# Side-chain requirements for a minibinder against a GNAT acetyltransferase

An exposed surface of strands and loops poses an awkward chemical problem. Its small aliphatic side chains offer little area to bury, while its hydroxyl groups, charges and free backbone groups need partners once water is displaced. The site examined here, on an acetyltransferase (GNAT) family protein from Actinomycetes, had this mixed character. All structures and binding effects were computed rather than measured, and may be mistaken.

Target sequence: MTTFEVFDVYADDDATMQELRGLLARCSEATLRSRCHGGTPGAARLLLEALPSRADQLTVAAWTEQSMVGVASMLYDAGGIEIAVLVEDAWQRHGAGTALAARLAEEAARDGVLAVTASVGTTNTAGIGLLRKVFPALALAAPRGGLITAVCPVVTGAGR

Starting minibinder of 83 residues: GWELIQFDLTKEQKKKLKKQGVDVPLDRPADAIILYNKDDPKQVIPVIEYEDEDGNIRPKFAGRTLEENLKYGDILMEMKKEQ

Modelled complex:
């Protein structure tokens, strides 16, 4: 079983930012489209590379001993908190996404957040399964425009 | 357990919500989504969902606090009954 360590990503850490760029270069077009829901792969990479420098976001990354294999973010805005997770193709379904989402759930709980949202493609059963594993009380809104909104209560002991 | 209610908002319902402080677009369709815990009625999560100009679905929490969640949850439940 592969374990992943999850650390914050700081925009002023050049070595870490180089690893983020490498991760994004290794992601397929389909993986980037799944995370960004539109745009070109080049635009998606630029957007994602910029996230650690944003004051309204927390960005975390999952690491093997050798490389950064995934990144996740928690976006704070007026009236909502939205999460998103990206894992490079070769490391999908190895537990990295679960580790990333669990770290965001811990941060949301620490911040006193009652729930988060995520937008997931209607056919992205792996993404829905990952969210359900981390947020067992989640509910899915009706699909709209090829996307499903997951509303994910942050666990307060209700699912034990 | 948690239960979810979802319904389309009329233009008049959106106007009322906007007057109450909820960020809801008046110029496009929007849904209300209410996630609540039937075993603990203070746990209510009201969400407004709409399609942005690029076709992306944008869920937005209606409330920022427990008190706002309860208030907007009650308002949305009453709006559901009107339908």

Substitutions were made in the binder, and each variant was compared with its parent, the best design up to that point.

## 1. R64V

R64V merited attention because it improved predicted binding. Binder Arg64, in a loop, had rested against target Ala78, whereas valine made no persistent contact. Elsewhere, binder Leu35 gained contact with target Ala139, although these changes did not clearly explain the improvement. The variant became the parent.

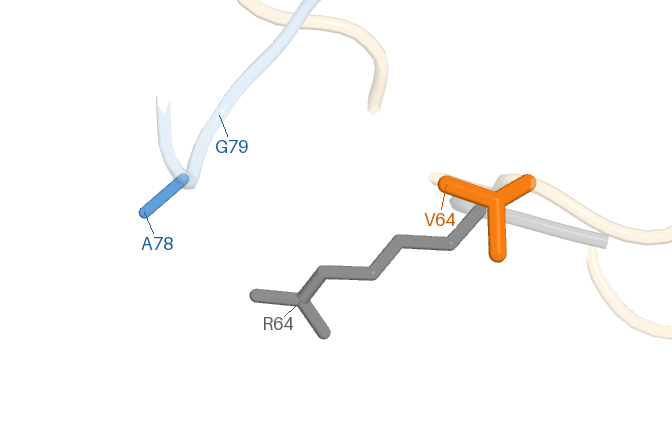
R64V near target Ala78 and Gly79, with the old side chain in gray, the new one in orange and target residues in blue. Each close-up shows one of several predicted models, with close polar atoms joined by dashes; only those that persist from model to model count as bonds in the text.

## 2. Q6I, I33V and F61H

According to the prediction, Q6I, I33V and F61H made the binder far worse at holding the target. In the parent's strands, Gln6 had hydrogen-bonded to the backbone of target Ala142, Ile33 had touched target Ala141, and Phe61 had covered target Gly80, Ile81, Ala115, Val116 and Thr117. The variant could not be placed reliably. The smaller, more polar histidine plausibly suited that largely nonpolar patch poorly, but its effect could not be separated from the others. The parent was retained.

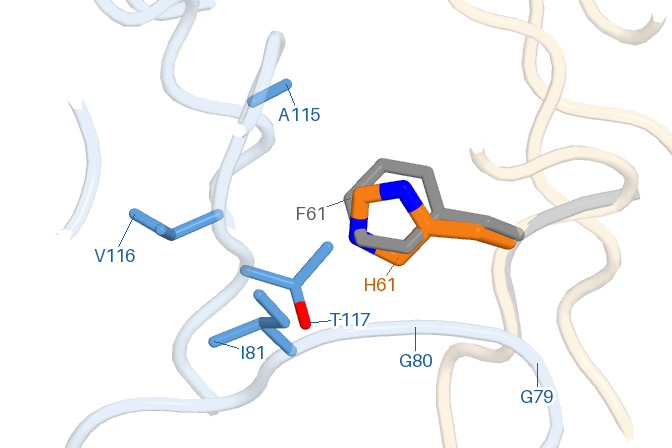
F61H beside target Gly79, Gly80, Ile81, Ala115, Val116 and Thr117.

## 3. D40N

The likeliest reading of D40N was no real difference in predicted affinity. Neither side chain at this binder loop position engaged the target steadily, which may explain why removing the charge mattered little. Binder Val64 gained contact with target Ala78, but the substitution was not kept.

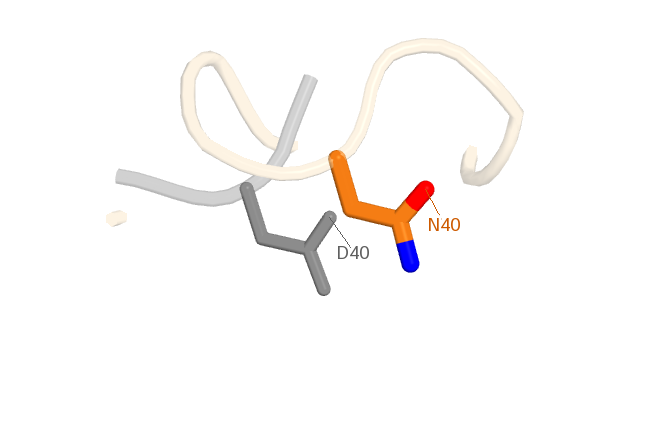
D40N, with no target residue close enough to be drawn.

## 4. G1L, R58Q and K60P

With G1L, R58Q and K60P, the modelled complex seemed far more loosely bound. Binder Gly1 had made no stable contact, while in the fourth strand Arg58 had formed a salt bridge with target Glu82 and Lys60 had grazed target Ala78 and Gly79. No dependable binding geometry emerged for the variant. Proline lacks an amide hydrogen and may have distorted the strand, although it was not tested alone. The variant was discarded.

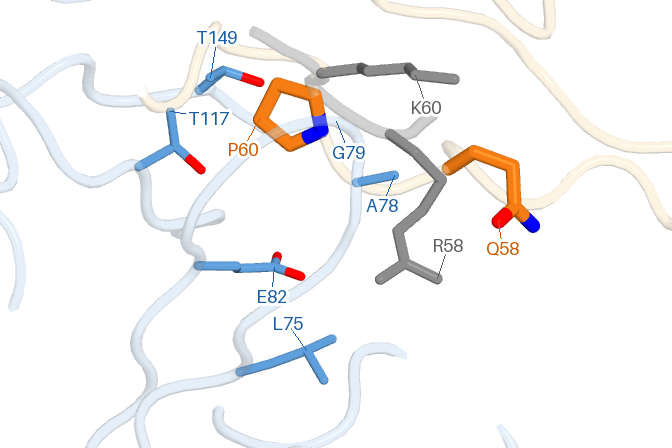
K60P and R58Q with target Leu75, Ala78, Gly79, Glu82, Thr117 and Thr149.

## 5. D23E

The computed effect of D23E on binding was detrimental. This binder loop residue kept its charge and had no lasting target contact at either length. Binder Val47 lost contact with target Val151, but nothing at the substituted position explained the result. The parent stood.

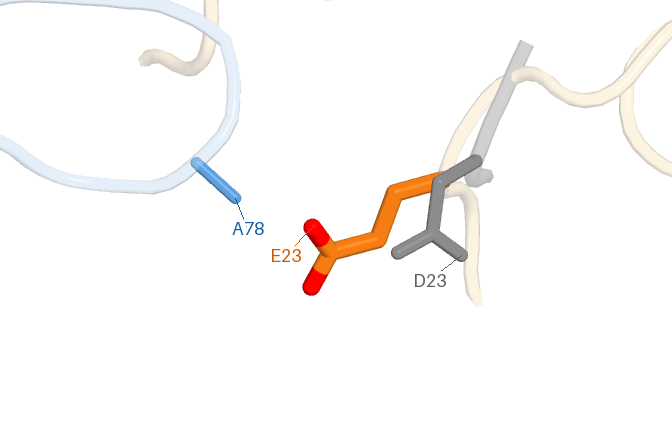
D23E with target Ala78.

## 6. Q13N

Q13N was of interest because it left predicted binding essentially unchanged. Neither amide, in the binder's first helix, engaged the target. Binder Ile45 newly reached target Leu114, and binder Phe61 gained packing and a backbone hydrogen bond with target Asp77, without evident benefit. Gln13 was retained.

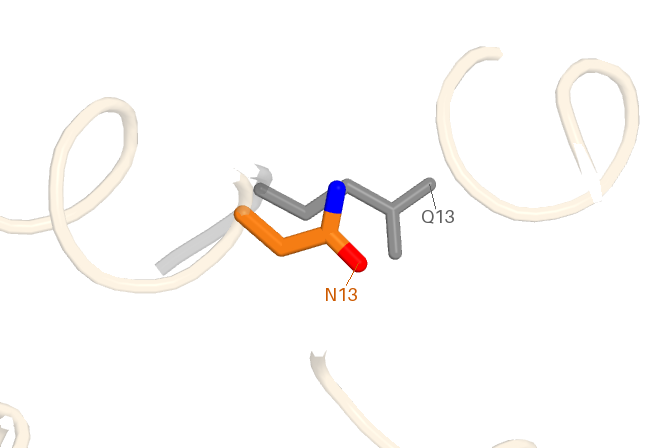
Q13N, with no target residue near enough to appear.

## 7. L35F

In the prediction, L35F made the binder worse at holding the target. From the binder's second strand, both side chains lay against target Ala139, Val151 and Pro153. However, binder Ile45 exchanged target Pro153 for Leu114, and binder Val47 lost target Val151. The larger ring may have displaced its neighbours without finding new partners of its own. Leucine was kept.

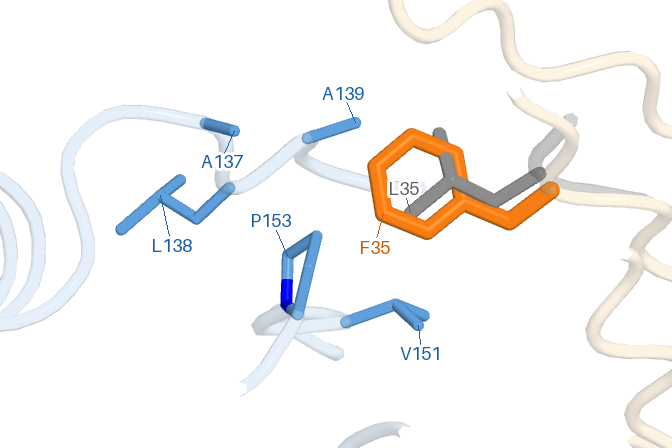
L35F against target Ala137, Leu138, Ala139, Val151 and Pro153.

## 8. P59V and V64R

P59V with V64R probably brought a loss in affinity, as modelled. Binder Val59, in the fourth strand, met target Thr117 and Thr149 as proline had, and the restored Arg64 only brushed target Ala78 and Gly79. Binder Leu66 gained target Leu114, but binder Ile33 and Ile45 lost target Ala141 and Pro153, respectively, and the salt bridge from Arg58 to target Glu82 disappeared. Neither substitution could be blamed alone, and the parent remained.

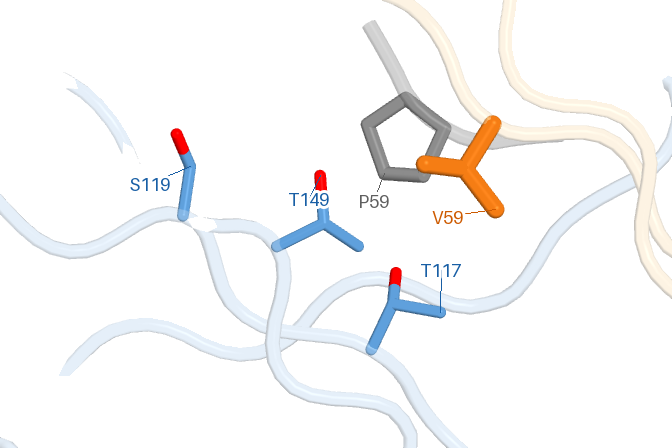
P59V beside target Thr117, Ser119 and Thr149.

## 9. D31R, P59V and V64R

With D31R, P59V and V64R, the predicted complex seemed more tightly bound. Binder Asp31, in the second strand, had formed a salt bridge with target Arg144. Arg31 lay against that residue despite their like charges, and hydrogen-bonded to the backbone of target Ala142. Binder Val59 and Arg64 behaved much as in the preceding variant, the Arg58 salt bridge was again lost, and binder Ile57 moved from target Arg144 to Leu147.

Only D31R distinguished the two variants, so it accounted for the improvement in this background. Reaching a backbone carbonyl may have outweighed the charge repulsion. All three substitutions were carried forward.

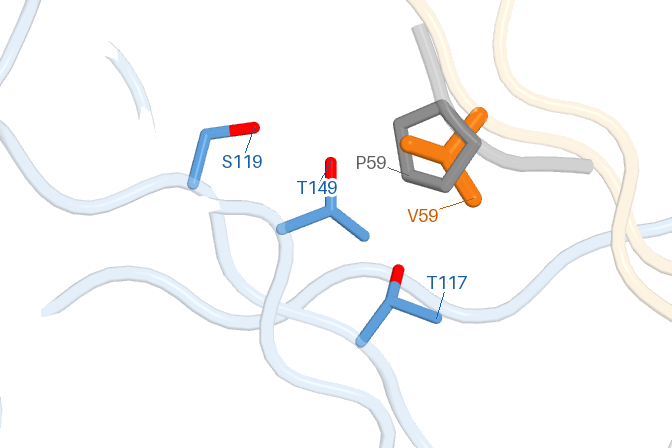
P59V in this variant, with target Thr117, Ser119 and Thr149.

## 10. R58K

The predicted effect of R58K on binding was neutral. In the new parent, this fourth-strand arginine no longer had a steady partner on the target, and lysine preserved the charge without finding one. It was not adopted.

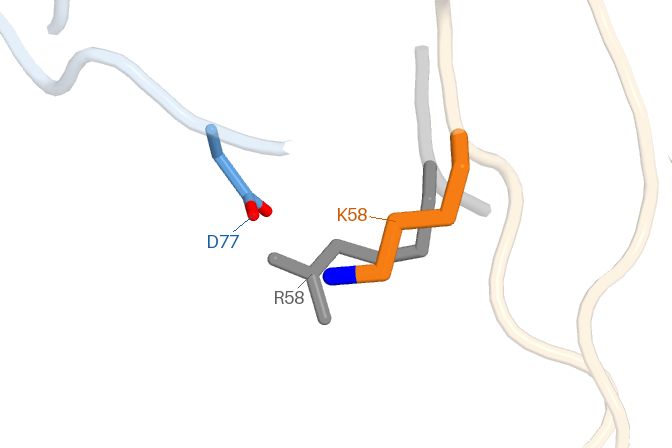
R58K with target Asp77.

## 11. Y50K

Y50K was informative in that it scarcely moved computed binding. Binder Tyr50, in the third strand, had only skimmed target Arg144, so little was apparently sacrificed when lysine made no contact. Binder Arg64 settled against target Ala78, while binder Val47 lost target Val151 and Phe61 lost its backbone hydrogen bond to target Gly79. The parent was unchanged.

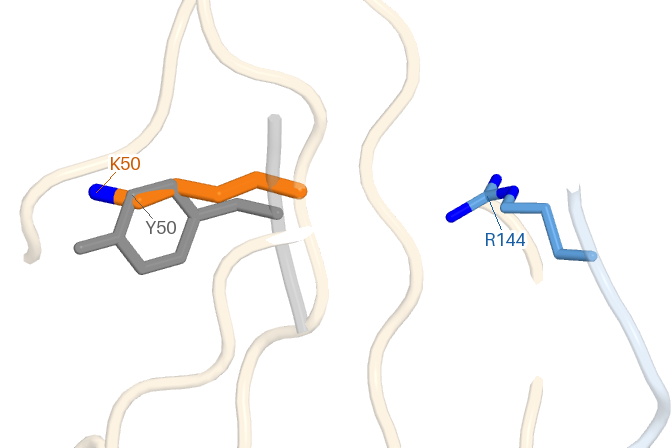
Y50K near target Arg144.

## 12. K15E, R31Q and L66E

According to the prediction, K15E, R31Q and L66E weakened the binder's hold. Position 15, in the first helix, engaged the target in neither form. Binder Gln31 hydrogen-bonded to target Arg144 in place of the Ala142 backbone. In the second helix, Glu66 hardly reached target Leu114, against which leucine had packed. Either losing the backbone bond or placing a carboxylate near a nonpolar side chain could have contributed. None of the three was kept.

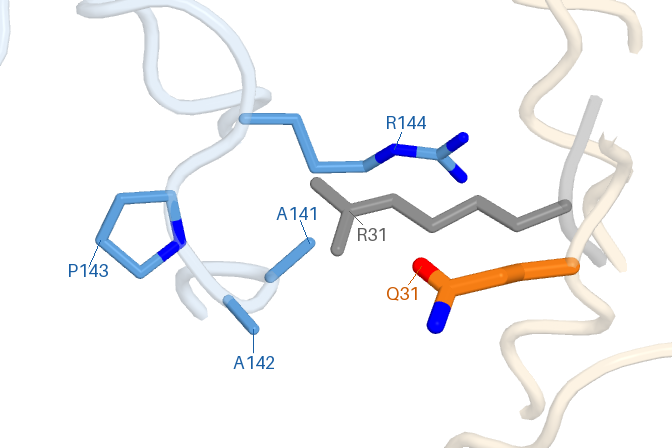
R31Q beside target Ala141, Ala142, Pro143 and Arg144.

## 13. A30D and V59H

The probable consequence of A30D with V59H was a large loss in modelled affinity. Binder position 30, in the second strand, remained in marginal contact with target Arg144, and His59 met target Thr117 and Thr149 as valine had. Binder Ile33, Val47 and Ile57, however, lost target Thr149, Val151 and Leu147, respectively. The bulkier imidazole may have wedged the surfaces apart, though a cost from Asp30 could not be excluded. The variant was set aside.

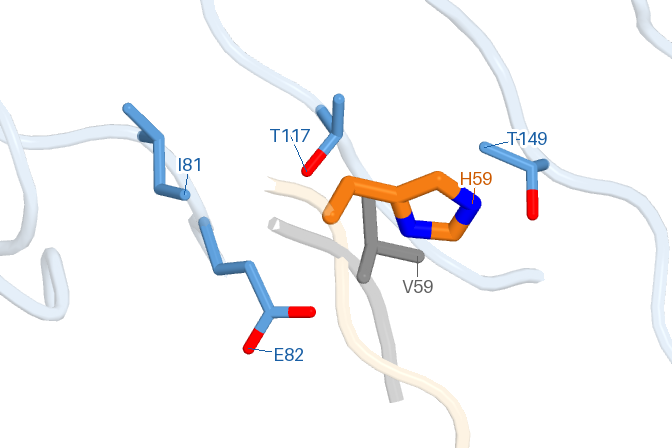
V59H with target Ile81, Glu82, Thr117 and Thr149.

## 14. L66F and L70K

With L66F and L70K, the computed complex seemed more tightly bound. In the binder's second helix, Phe66 preserved the contact with target Leu114, while position 70 had no steady partner before or after. The backbone hydrogen bond to target Gly79 passed from binder Phe61 to Gly63, and Phe61 gained packing and a backbone hydrogen bond with target Asp77. Binder Trp2 and Val47 lost target Ala137 and Val151, respectively. The broader ring may have covered Leu114 better, but neither substitution was tested alone. Both entered the parent.

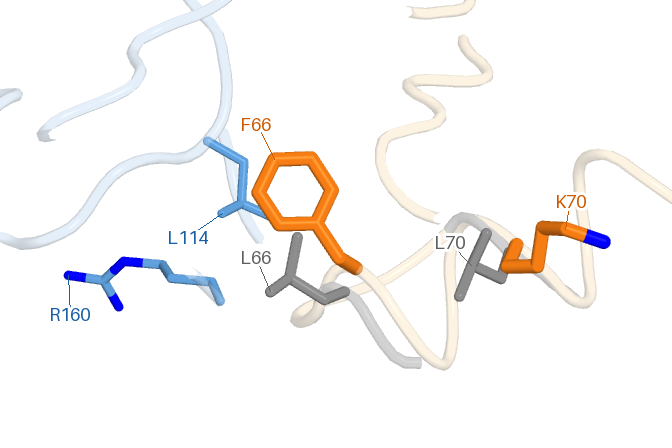
L66F and L70K with target Leu114 and Arg160.

## 15. I33V, I57Q and V59R

The predicted effect of I33V, I57Q and V59R on binding was strongly detrimental. The shorter binder Val33 kept target Ala141 but lost Thr149, and Gln57, in the fourth strand, touched target Arg144 as well as Leu147. Where binder Val59 had met only target Thr117, arginine added a salt bridge to target Glu82 and hydrogen bonds to target Ser119 and Thr149. Binder Phe61 exchanged target Ile81 for Gly79 and Val116. The new polar bonds may not have repaid the costs of desolvation and altered packing, although individual contributions were unresolved. The parent was retained.

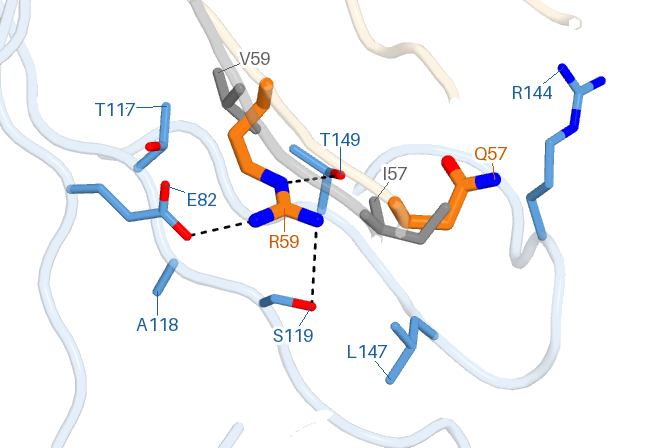
V59R and I57Q with target Glu82, Thr117, Ser119, Arg144, Leu147 and Thr149.

## The resulting design and its interface

Variant 14 was the best overall and was predicted to bind far better than the starting design. It carried D31R, P59V, L66F and L70K, position 64 having returned to arginine.

Final sequence: GWELIQFDLTKEQKKKLKKQGVDVPLDRPARAIILYNKDDPKQVIPVIEYEDEDGNIRVKFAGRTFEENKKYGDILMEMKKEQ

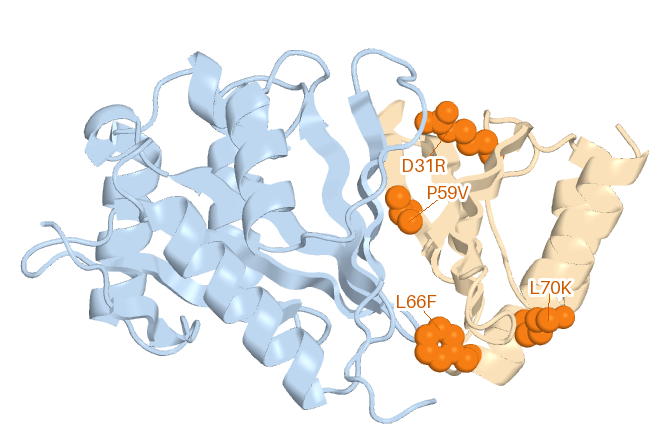
The whole final complex, with the target in pale blue, the binder in pale orange and side chains that differ from the start as orange spheres.

The predictions favored a largely nonpolar binder face: Phe61 over target Ile81 and Ala115, Leu35 against target Val151 and Pro153, Ile33 on target Ala141 and Thr149, Ile57 on target Leu147, and a compact residue at 59 on target Thr117. A hydrophobic residue at 66 covered target Leu114. Among the binder's polar contacts, Gln6 and Arg31 bonded to the backbone of target Ala142, Glu49 to target Thr149 and Asp8 to target Arg144, while its own backbone engaged target Asp77 and Gly79.

The best-isolated interface preferences were for arginine over aspartate at 31 and leucine over phenylalanine at 35. Combined substitutions argued more tentatively against bulky polar residues at 59, proline at 60, histidine at 61, valine at 33 and glutamate at 66. Overall, the predictions favored closely fitted nonpolar side chains and hydrogen bonds to the target backbone over additional salt bridges.